Mutants of a minibinder against a cyclovirus Rep endonuclease domain

The target is the endonuclease domain of the replication-associated protein (Rep) from Human associated cyclovirus 1.

Target sequence: NSTVRRFCFTWNNYTELNYALCQEFIKKYCKYGIVGKELAPTTNTPHLQGFCNLQKPMRFSTIKKRLDNGIHIEKSMGSDTQNQTYCSKSGEFFEAGDP

Starting binder sequence: NSLKVFPSKDKTKDKISVELQMQTKKSSKTETFTAPLSKIKELMKMLEEVKDVIKKEGMSRNDLVKAFSKVLSFMSKNGINTKALIKVALSFLN

Backbone model:
């Protein structure tokens, strides 16, 4: 069960409560984080596109427990600024902390 | 853990104020929102389901998320501001 400090996530078919949970997770656990509302380009499926730079490393299982077992999580290789640009592209997003 | 829901006895035109009182081990919070009078019956029915889930011994986080999400979806579809209920939901989930 590996840990991660910086990760991207995708949450398909989100609710407003899911979006609010992401915002609270970011405020509580991240040095910097962002989550945006998007539509998938091929399927038009609504999804959340997020990035977190955590204050402390966290296990993938813990992240899923605090958000959702069904989210897709990947270790991030991009900068905070690259992820900021990527997750804010729709114009509707929440961010907190300093990139 | 408990949630109490009080629709106002005083009505204005076609709207009614609803008060949410929540209690957890960590916090106590009162929130209010306004709903169309025409939607209050179904809204109260859904909130009663949430109250039951909150009181259920052995309730899962998923059960809470599903119950709150159902009410929030209904509120959103009917133009009811969801901020108050989201704050209450987060208090039970955090």
């Amino acid at each position: 069960n590996s840990t991660v400090r910086r990760f991207c996530f995708t949450w398909n078919n989100y609710t407003e409560l899911n979006y609010a949970l992401c915002q609270e997770f970011i405020k509580k656990y991240c040095k910097y984080g962002i989550v945006g509302k998007e539509l998938a380009p091929t399927t038009n499926t609504p999804h959340l596109q997020g990035f977190c730079n955590l204050q402390k490393p966290m296990r993938f299982s813990t992240i899923k427990k605090r958000l959702d077992n069904g989210i897709h999580i990947e270790k991030s290789m991009g900068s905070d600024t690259q992820n900021q640009t990527y997750c804010s592209k729709s114009g509707e997003f929440f961010e907190a902390g300093d990139p | 853990n408990s949630l109490k829901v009080f629709p106002s006895k005083d009505k204005t035109k076609d709207k009614i104020s609803v008060e949410l009182q929540m209690q957890t081990k960590k916090s106590s919070k009162t929130e209010t929102f306004t709903a169309p009078l025409s939607k209050i019956k179904e809204l109260m029915k859904m909130l009663e389901e949430v109250k039951d889930v909150i009181k259920k011994e052995g309730m899962s986080r998923n059960d809470l998320v599903k119950a709150f999400s159902k009410v929030l979806s209904f509120m959103s579809k009917n133009g009811i501001n969801t901020k108050a209920l989201i704050k209450v939901a987060l208090s039970f989930l955090n």

All structures and binding effects here are model predictions, so experiments might show something different.

1. Would Arg61Gln, in the binder's second helix, hurt its grip on the target? Prediction: Yes, it would weaken binding. Glutamine is shorter than arginine and lacks its positive charge. Neither the starting design nor the mutant can be placed reliably on the target, so no particular contact explains the loss. The starting sequence remains the working design.

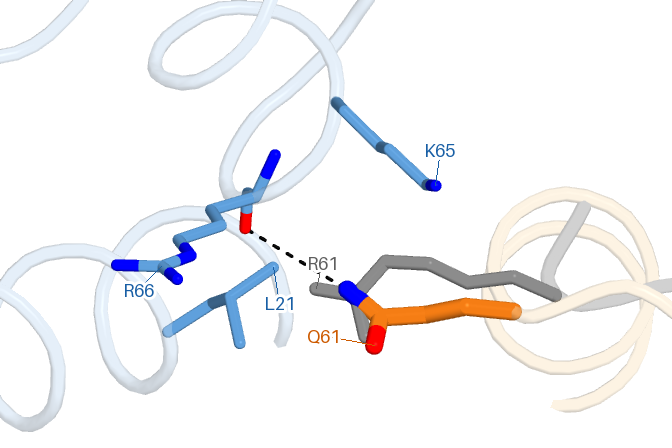
Arg61Gln, with the old side chain in gray, the new one in orange, and target Leu21, Lys65 and Arg66 in blue. These views use one predicted model apiece and draw its polar contacts as dashes; the text follows the consensus of the predictions, so the two can differ.

2. What consequence does Leu90Trp, in the binder's third helix, have for binding? Prediction: Binding becomes weaker. Both side chains are hydrophobic, so tryptophan's bulky, rigid ring may be the difficulty, although there is no dependable pose to confirm this. Leu90 stays.

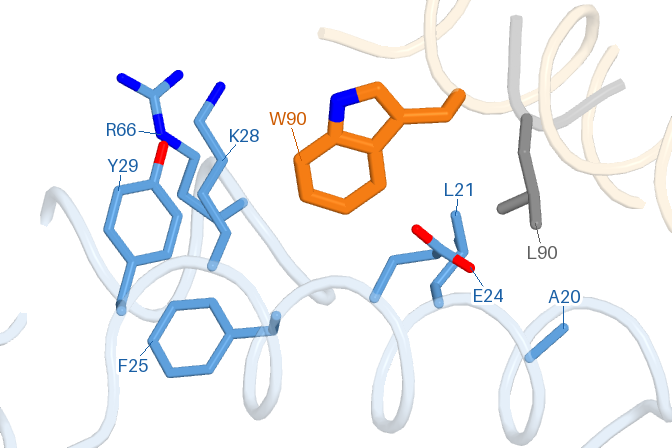
Leu90Trp, shown with target residues including Ala20, Leu21, Glu24 and Phe25.

3. What happens to binding when the binder carries Ile86Arg in its third helix? Prediction: Binding probably deteriorates. A branched hydrocarbon gives way to a long, charged side chain. Contacts are uncertain for both, but the result suggests that this position prefers a nonpolar residue. The mutation is dropped.

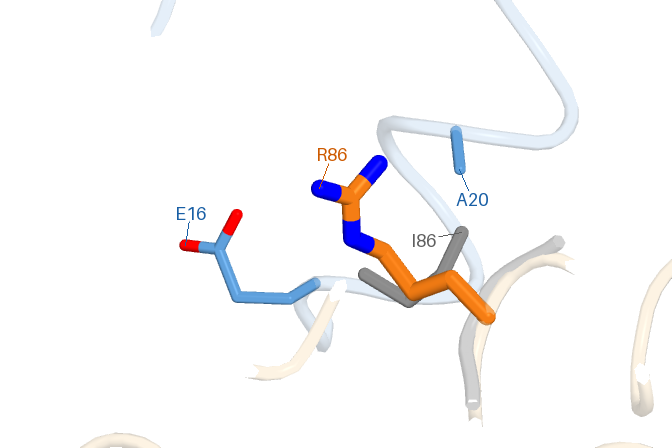
Ile86Arg, shown with target Glu16 and Ala20.

4. Up, down, or flat: binding after Arg61Trp in the binder's second helix? Prediction: Slightly down. The binder's placement is again unresolved. Aromatic tryptophan and polar glutamine both fall short of arginine, which may point to a role for its charge or flexible reach. Arg61 is retained.

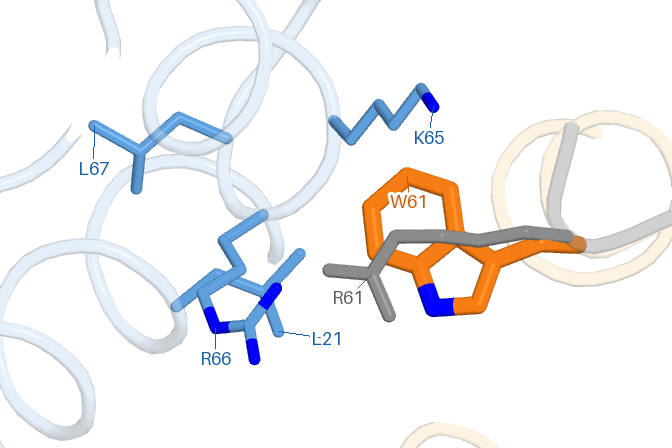
Arg61Trp, shown with target Leu21, Lys65, Arg66 and Leu67.

5. Does the Lys11Val mutant, altered in a binder loop, outperform the working design? Prediction: No, it underperforms. Valine removes a charge and branches close to the backbone, which might suit this loop poorly. No trustworthy contacts are available to explain the result, and Lys11 stays.

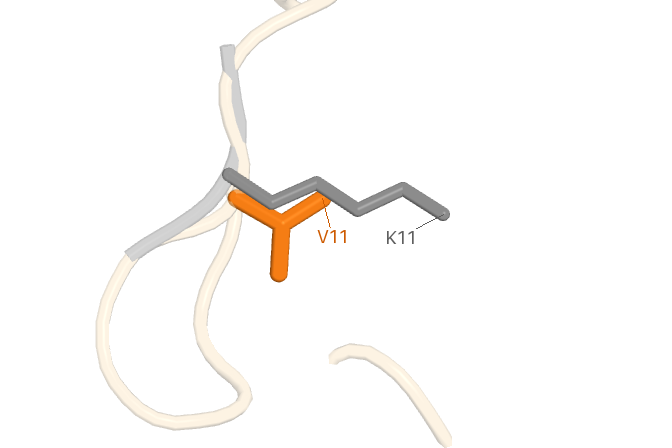
Lys11Val, with the old binder laid onto the new pose and no target residue near enough to draw.

6. Does Phe68Leu, in the binder's second helix, disrupt association with the target? Prediction: Yes, association is weakened. Leucine keeps the hydrophobic character but gives up the aromatic ring and some volume. Packing may suffer, though without a settled pose it is unclear whether that would be inside the binder or against the target. Phe68 is kept.

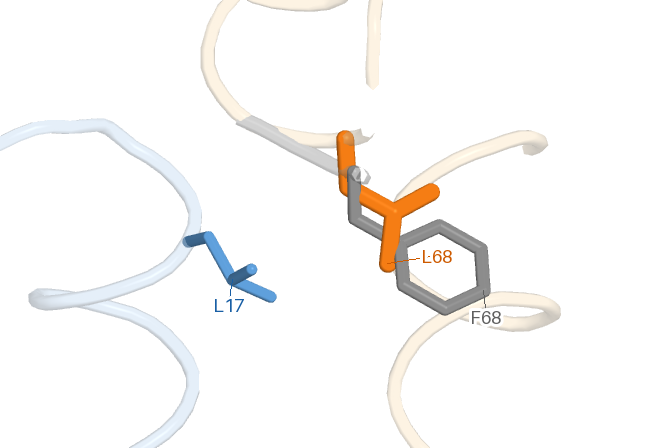
Phe68Leu, shown with target Leu17.

7. Would Ile86Gln, in the binder's third helix, loosen its hold on the target? Prediction: Yes, it would weaken binding. The contacts remain uncertain, but neutral glutamine loses ground just as charged arginine does. The likelier common cause is therefore the loss of isoleucine's hydrophobic shape. Ile86 stays.

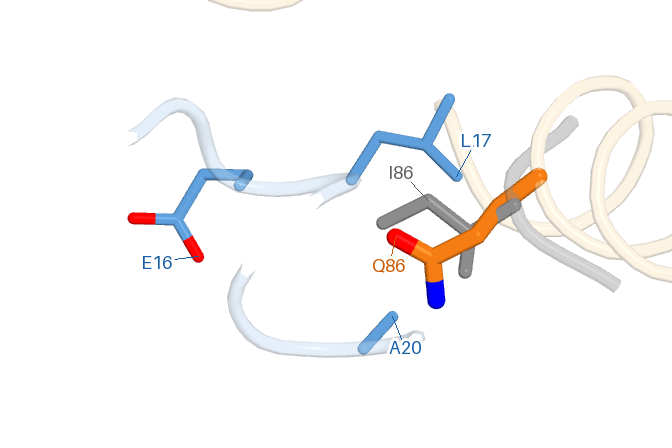
Ile86Gln, shown with target Glu16, Leu17 and Ala20.

8. What effect does Thr32Lys, in the binder's third strand, have on binding? Prediction: Essentially none. The longer, positively charged side chain appears to be tolerated, but the binder still has no well-defined position on the target. The mutation is not carried forward.

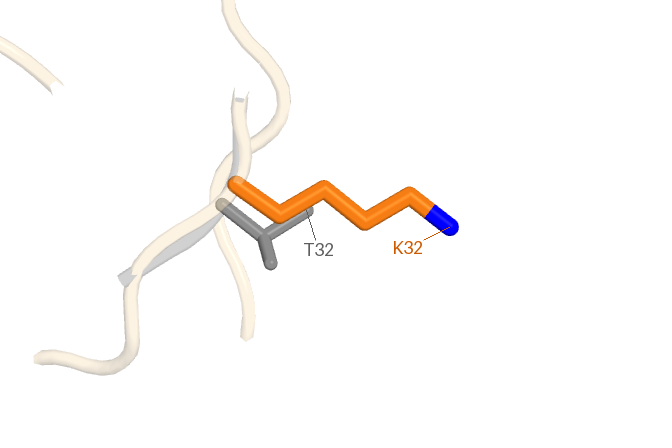
Thr32Lys, with no target residue near enough to draw.

9. How does binding respond when the binder carries Ser69Tyr in its second helix? Prediction: It probably deteriorates. Tyrosine keeps a hydroxyl group but holds it at the far end of a large ring. That may be too much bulk here, although neither version gives reliable contacts. The working design is unchanged.

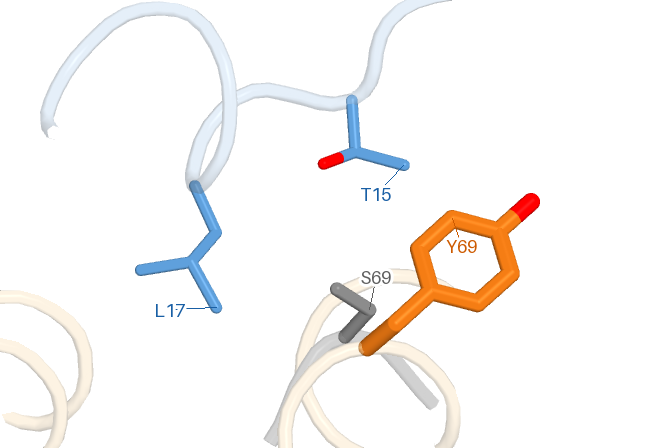
Ser69Tyr, shown with target Thr15 and Leu17.

10. Up, down, or flat: binding after Lys55Glu in the binder's first helix? Prediction: Roughly flat. Reversing the charge makes little difference, which suggests that this side chain has no important electrostatic role while the pose remains undefined. Lys55 is retained.

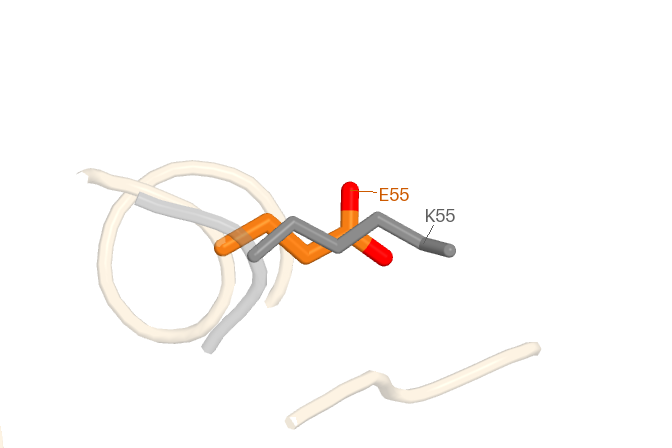
Lys55Glu, with no target residue close enough to show.

11. Is it fair to say that Ile54Leu, in the binder's first helix, improves on the working design? Prediction: No, performance is on par. The two residues have the same size and differ in where they branch, so they plausibly fill the same role. The docking arrangement is still uncertain, and Ile54 stays.

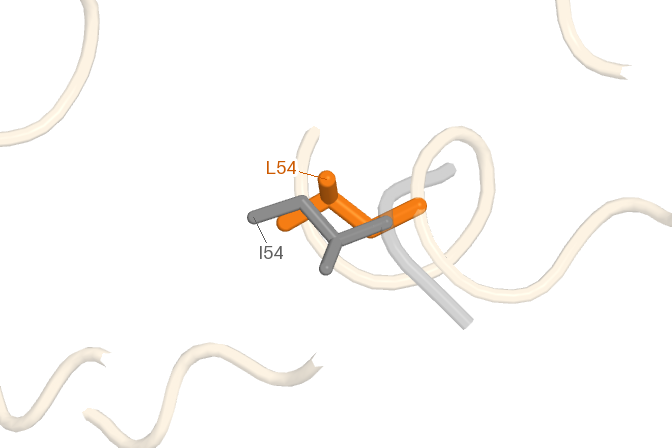
Ile54Leu, with no target residue close enough to appear.

12. Does Ser69Asn, in the binder's second helix, disrupt association with the target? Prediction: No, association is slightly promoted. Where the serine version has no reliable placement, this mutant has a defined one, with binder Asn69 hydrogen bonding to and resting against Thr15 in a target loop. Asparagine reaches a little farther than serine and is much smaller than tyrosine, so its amide may be at a suitable distance to pair with the threonine. This mutant becomes the working design.

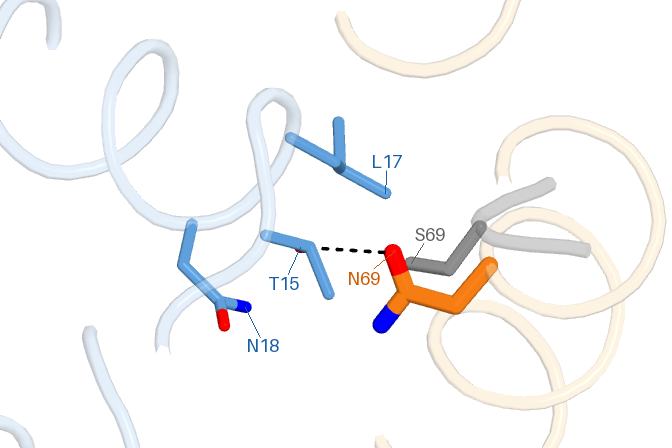
Ser69Asn, shown with target Thr15, Leu17 and Asn18.

13. Would Asn69Met, at that same binder position, hurt the grip on the target? Prediction: Yes, it would weaken binding. Asparagine supplies a hydrogen bond and close packing at target Thr15, whereas with methionine the whole pose becomes uncertain. Methionine is longer and a poor hydrogen-bonding partner. Together with serine and tyrosine, it suggests that both polarity and length matter here. The working design keeps Asn69.

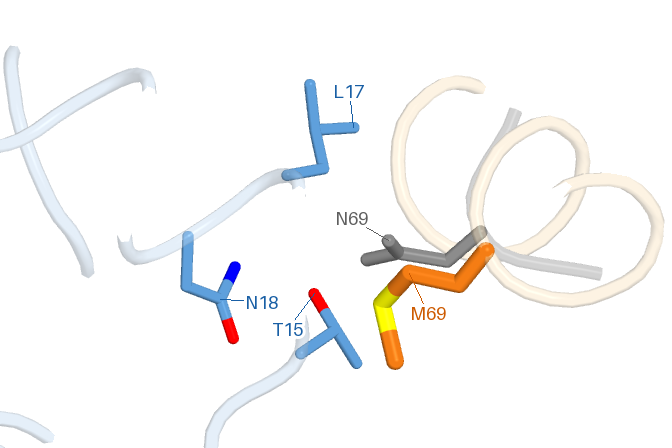
Asn69Met, shown with target Thr15, Leu17 and Asn18.

14. What consequence does Leu72Val, in the binder's second helix, have for binding? Prediction: Binding becomes much stronger. Leucine touches target Leu17, while the smaller valine lies against both Glu16 and Leu17 of that target helix. The binder's third helix also changes its contacts: Ile86 now meets target Leu17, while binder Leu90 leaves target Ala20 and binder Leu93 leaves target Leu21. A reasonable inference is that the shorter side chain lets the two binder helices fit more snugly around target Leu17, outweighing the lost contacts. Leu72Val joins Ser69Asn in the working design.

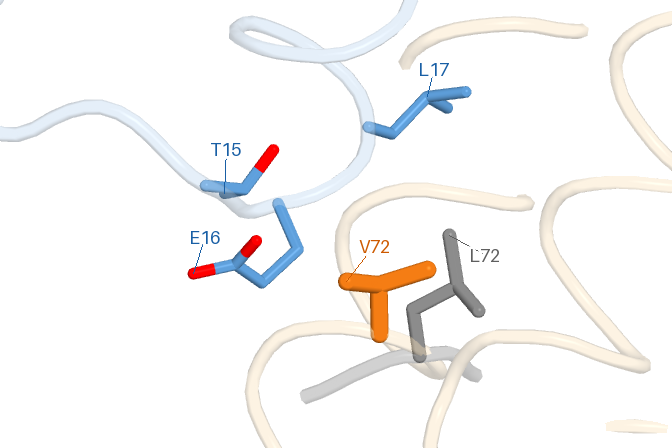
Leu72Val, shown with target Thr15, Glu16 and Leu17.

15. What happens to binding when the binder carries Asn62Gln in its second helix? Prediction: Binding probably improves slightly. Binder Asn62 makes no consistent contact with the target, but Gln62 forms a hydrogen bond to the target's own Asn69, a loop residue. The extra methylene group likely brings the same amide chemistry within reach. The mutation is carried forward.

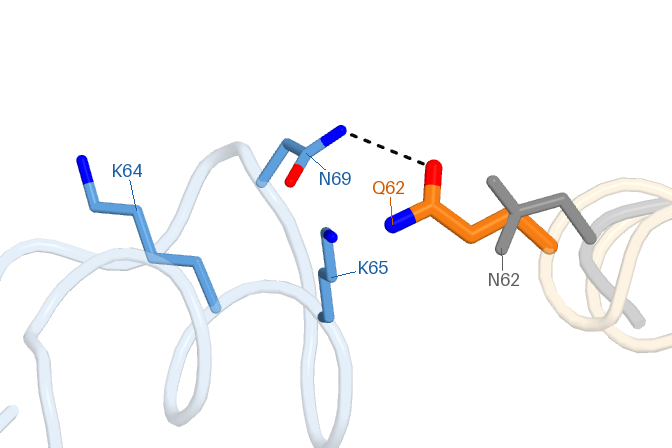
Asn62Gln, shown with target Lys64, Lys65 and Asn69.

The best design overall combines Asn62Gln, Ser69Asn and Leu72Val. It is predicted to bind far better than the starting design, with moderate confidence in the modelled interface.

Final binder sequence: NSLKVFPSKDKTKDKISVELQMQTKKSSKTETFTAPLSKIKELMKMLEEVKDVIKKEGMSRQDLVKAFNKVVSFMSKNGINTKALIKVALSFLN

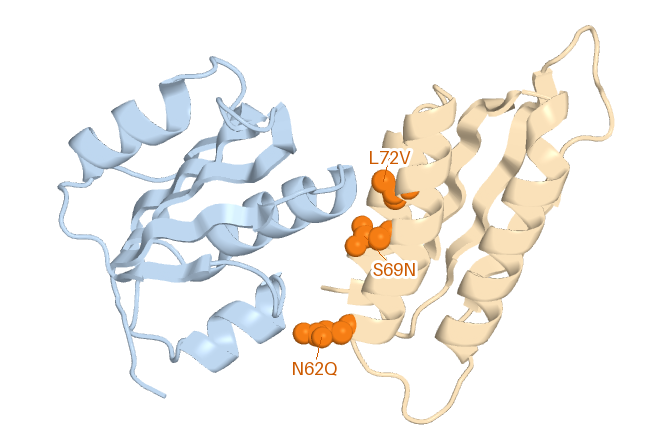
The final complex, with the target in pale blue, the binder in pale orange, and binder Gln62, Asn69 and Val72 as orange spheres.

The predictions favor a binder that covers target Leu17 and Leu21 with aliphatic side chains from its second and third helices. Binder Val72 and Ile86 sit against target Glu16 and Leu17, and binder Ala89 also touches that leucine. Binder Val65 and Leu90 cover target Leu21, with Leu90 extending to target Glu24. Compact valine in place of leucine at position 72 gives the largest predicted gain.

Around this patch, the predictions favor polar side chains of suitable reach. Binder Asn69 hydrogen bonds to target Thr15, binder Gln62 to target Asn69, binder Arg61 to the backbone of target Arg66, and binder Asn94 to target Glu24. The roles of binder positions 65, 89 and 94 rest on modelled contacts alone, since no mutant tests them.

In the binder, the predictions argue against tyrosine or methionine at 69, arginine or glutamine at 86, tryptophan at 90, and glutamine or tryptophan at 61, as well as Phe68Leu and Lys11Val. None of those mutants has a reliable pose, so the structural reasons for avoiding them remain tentative.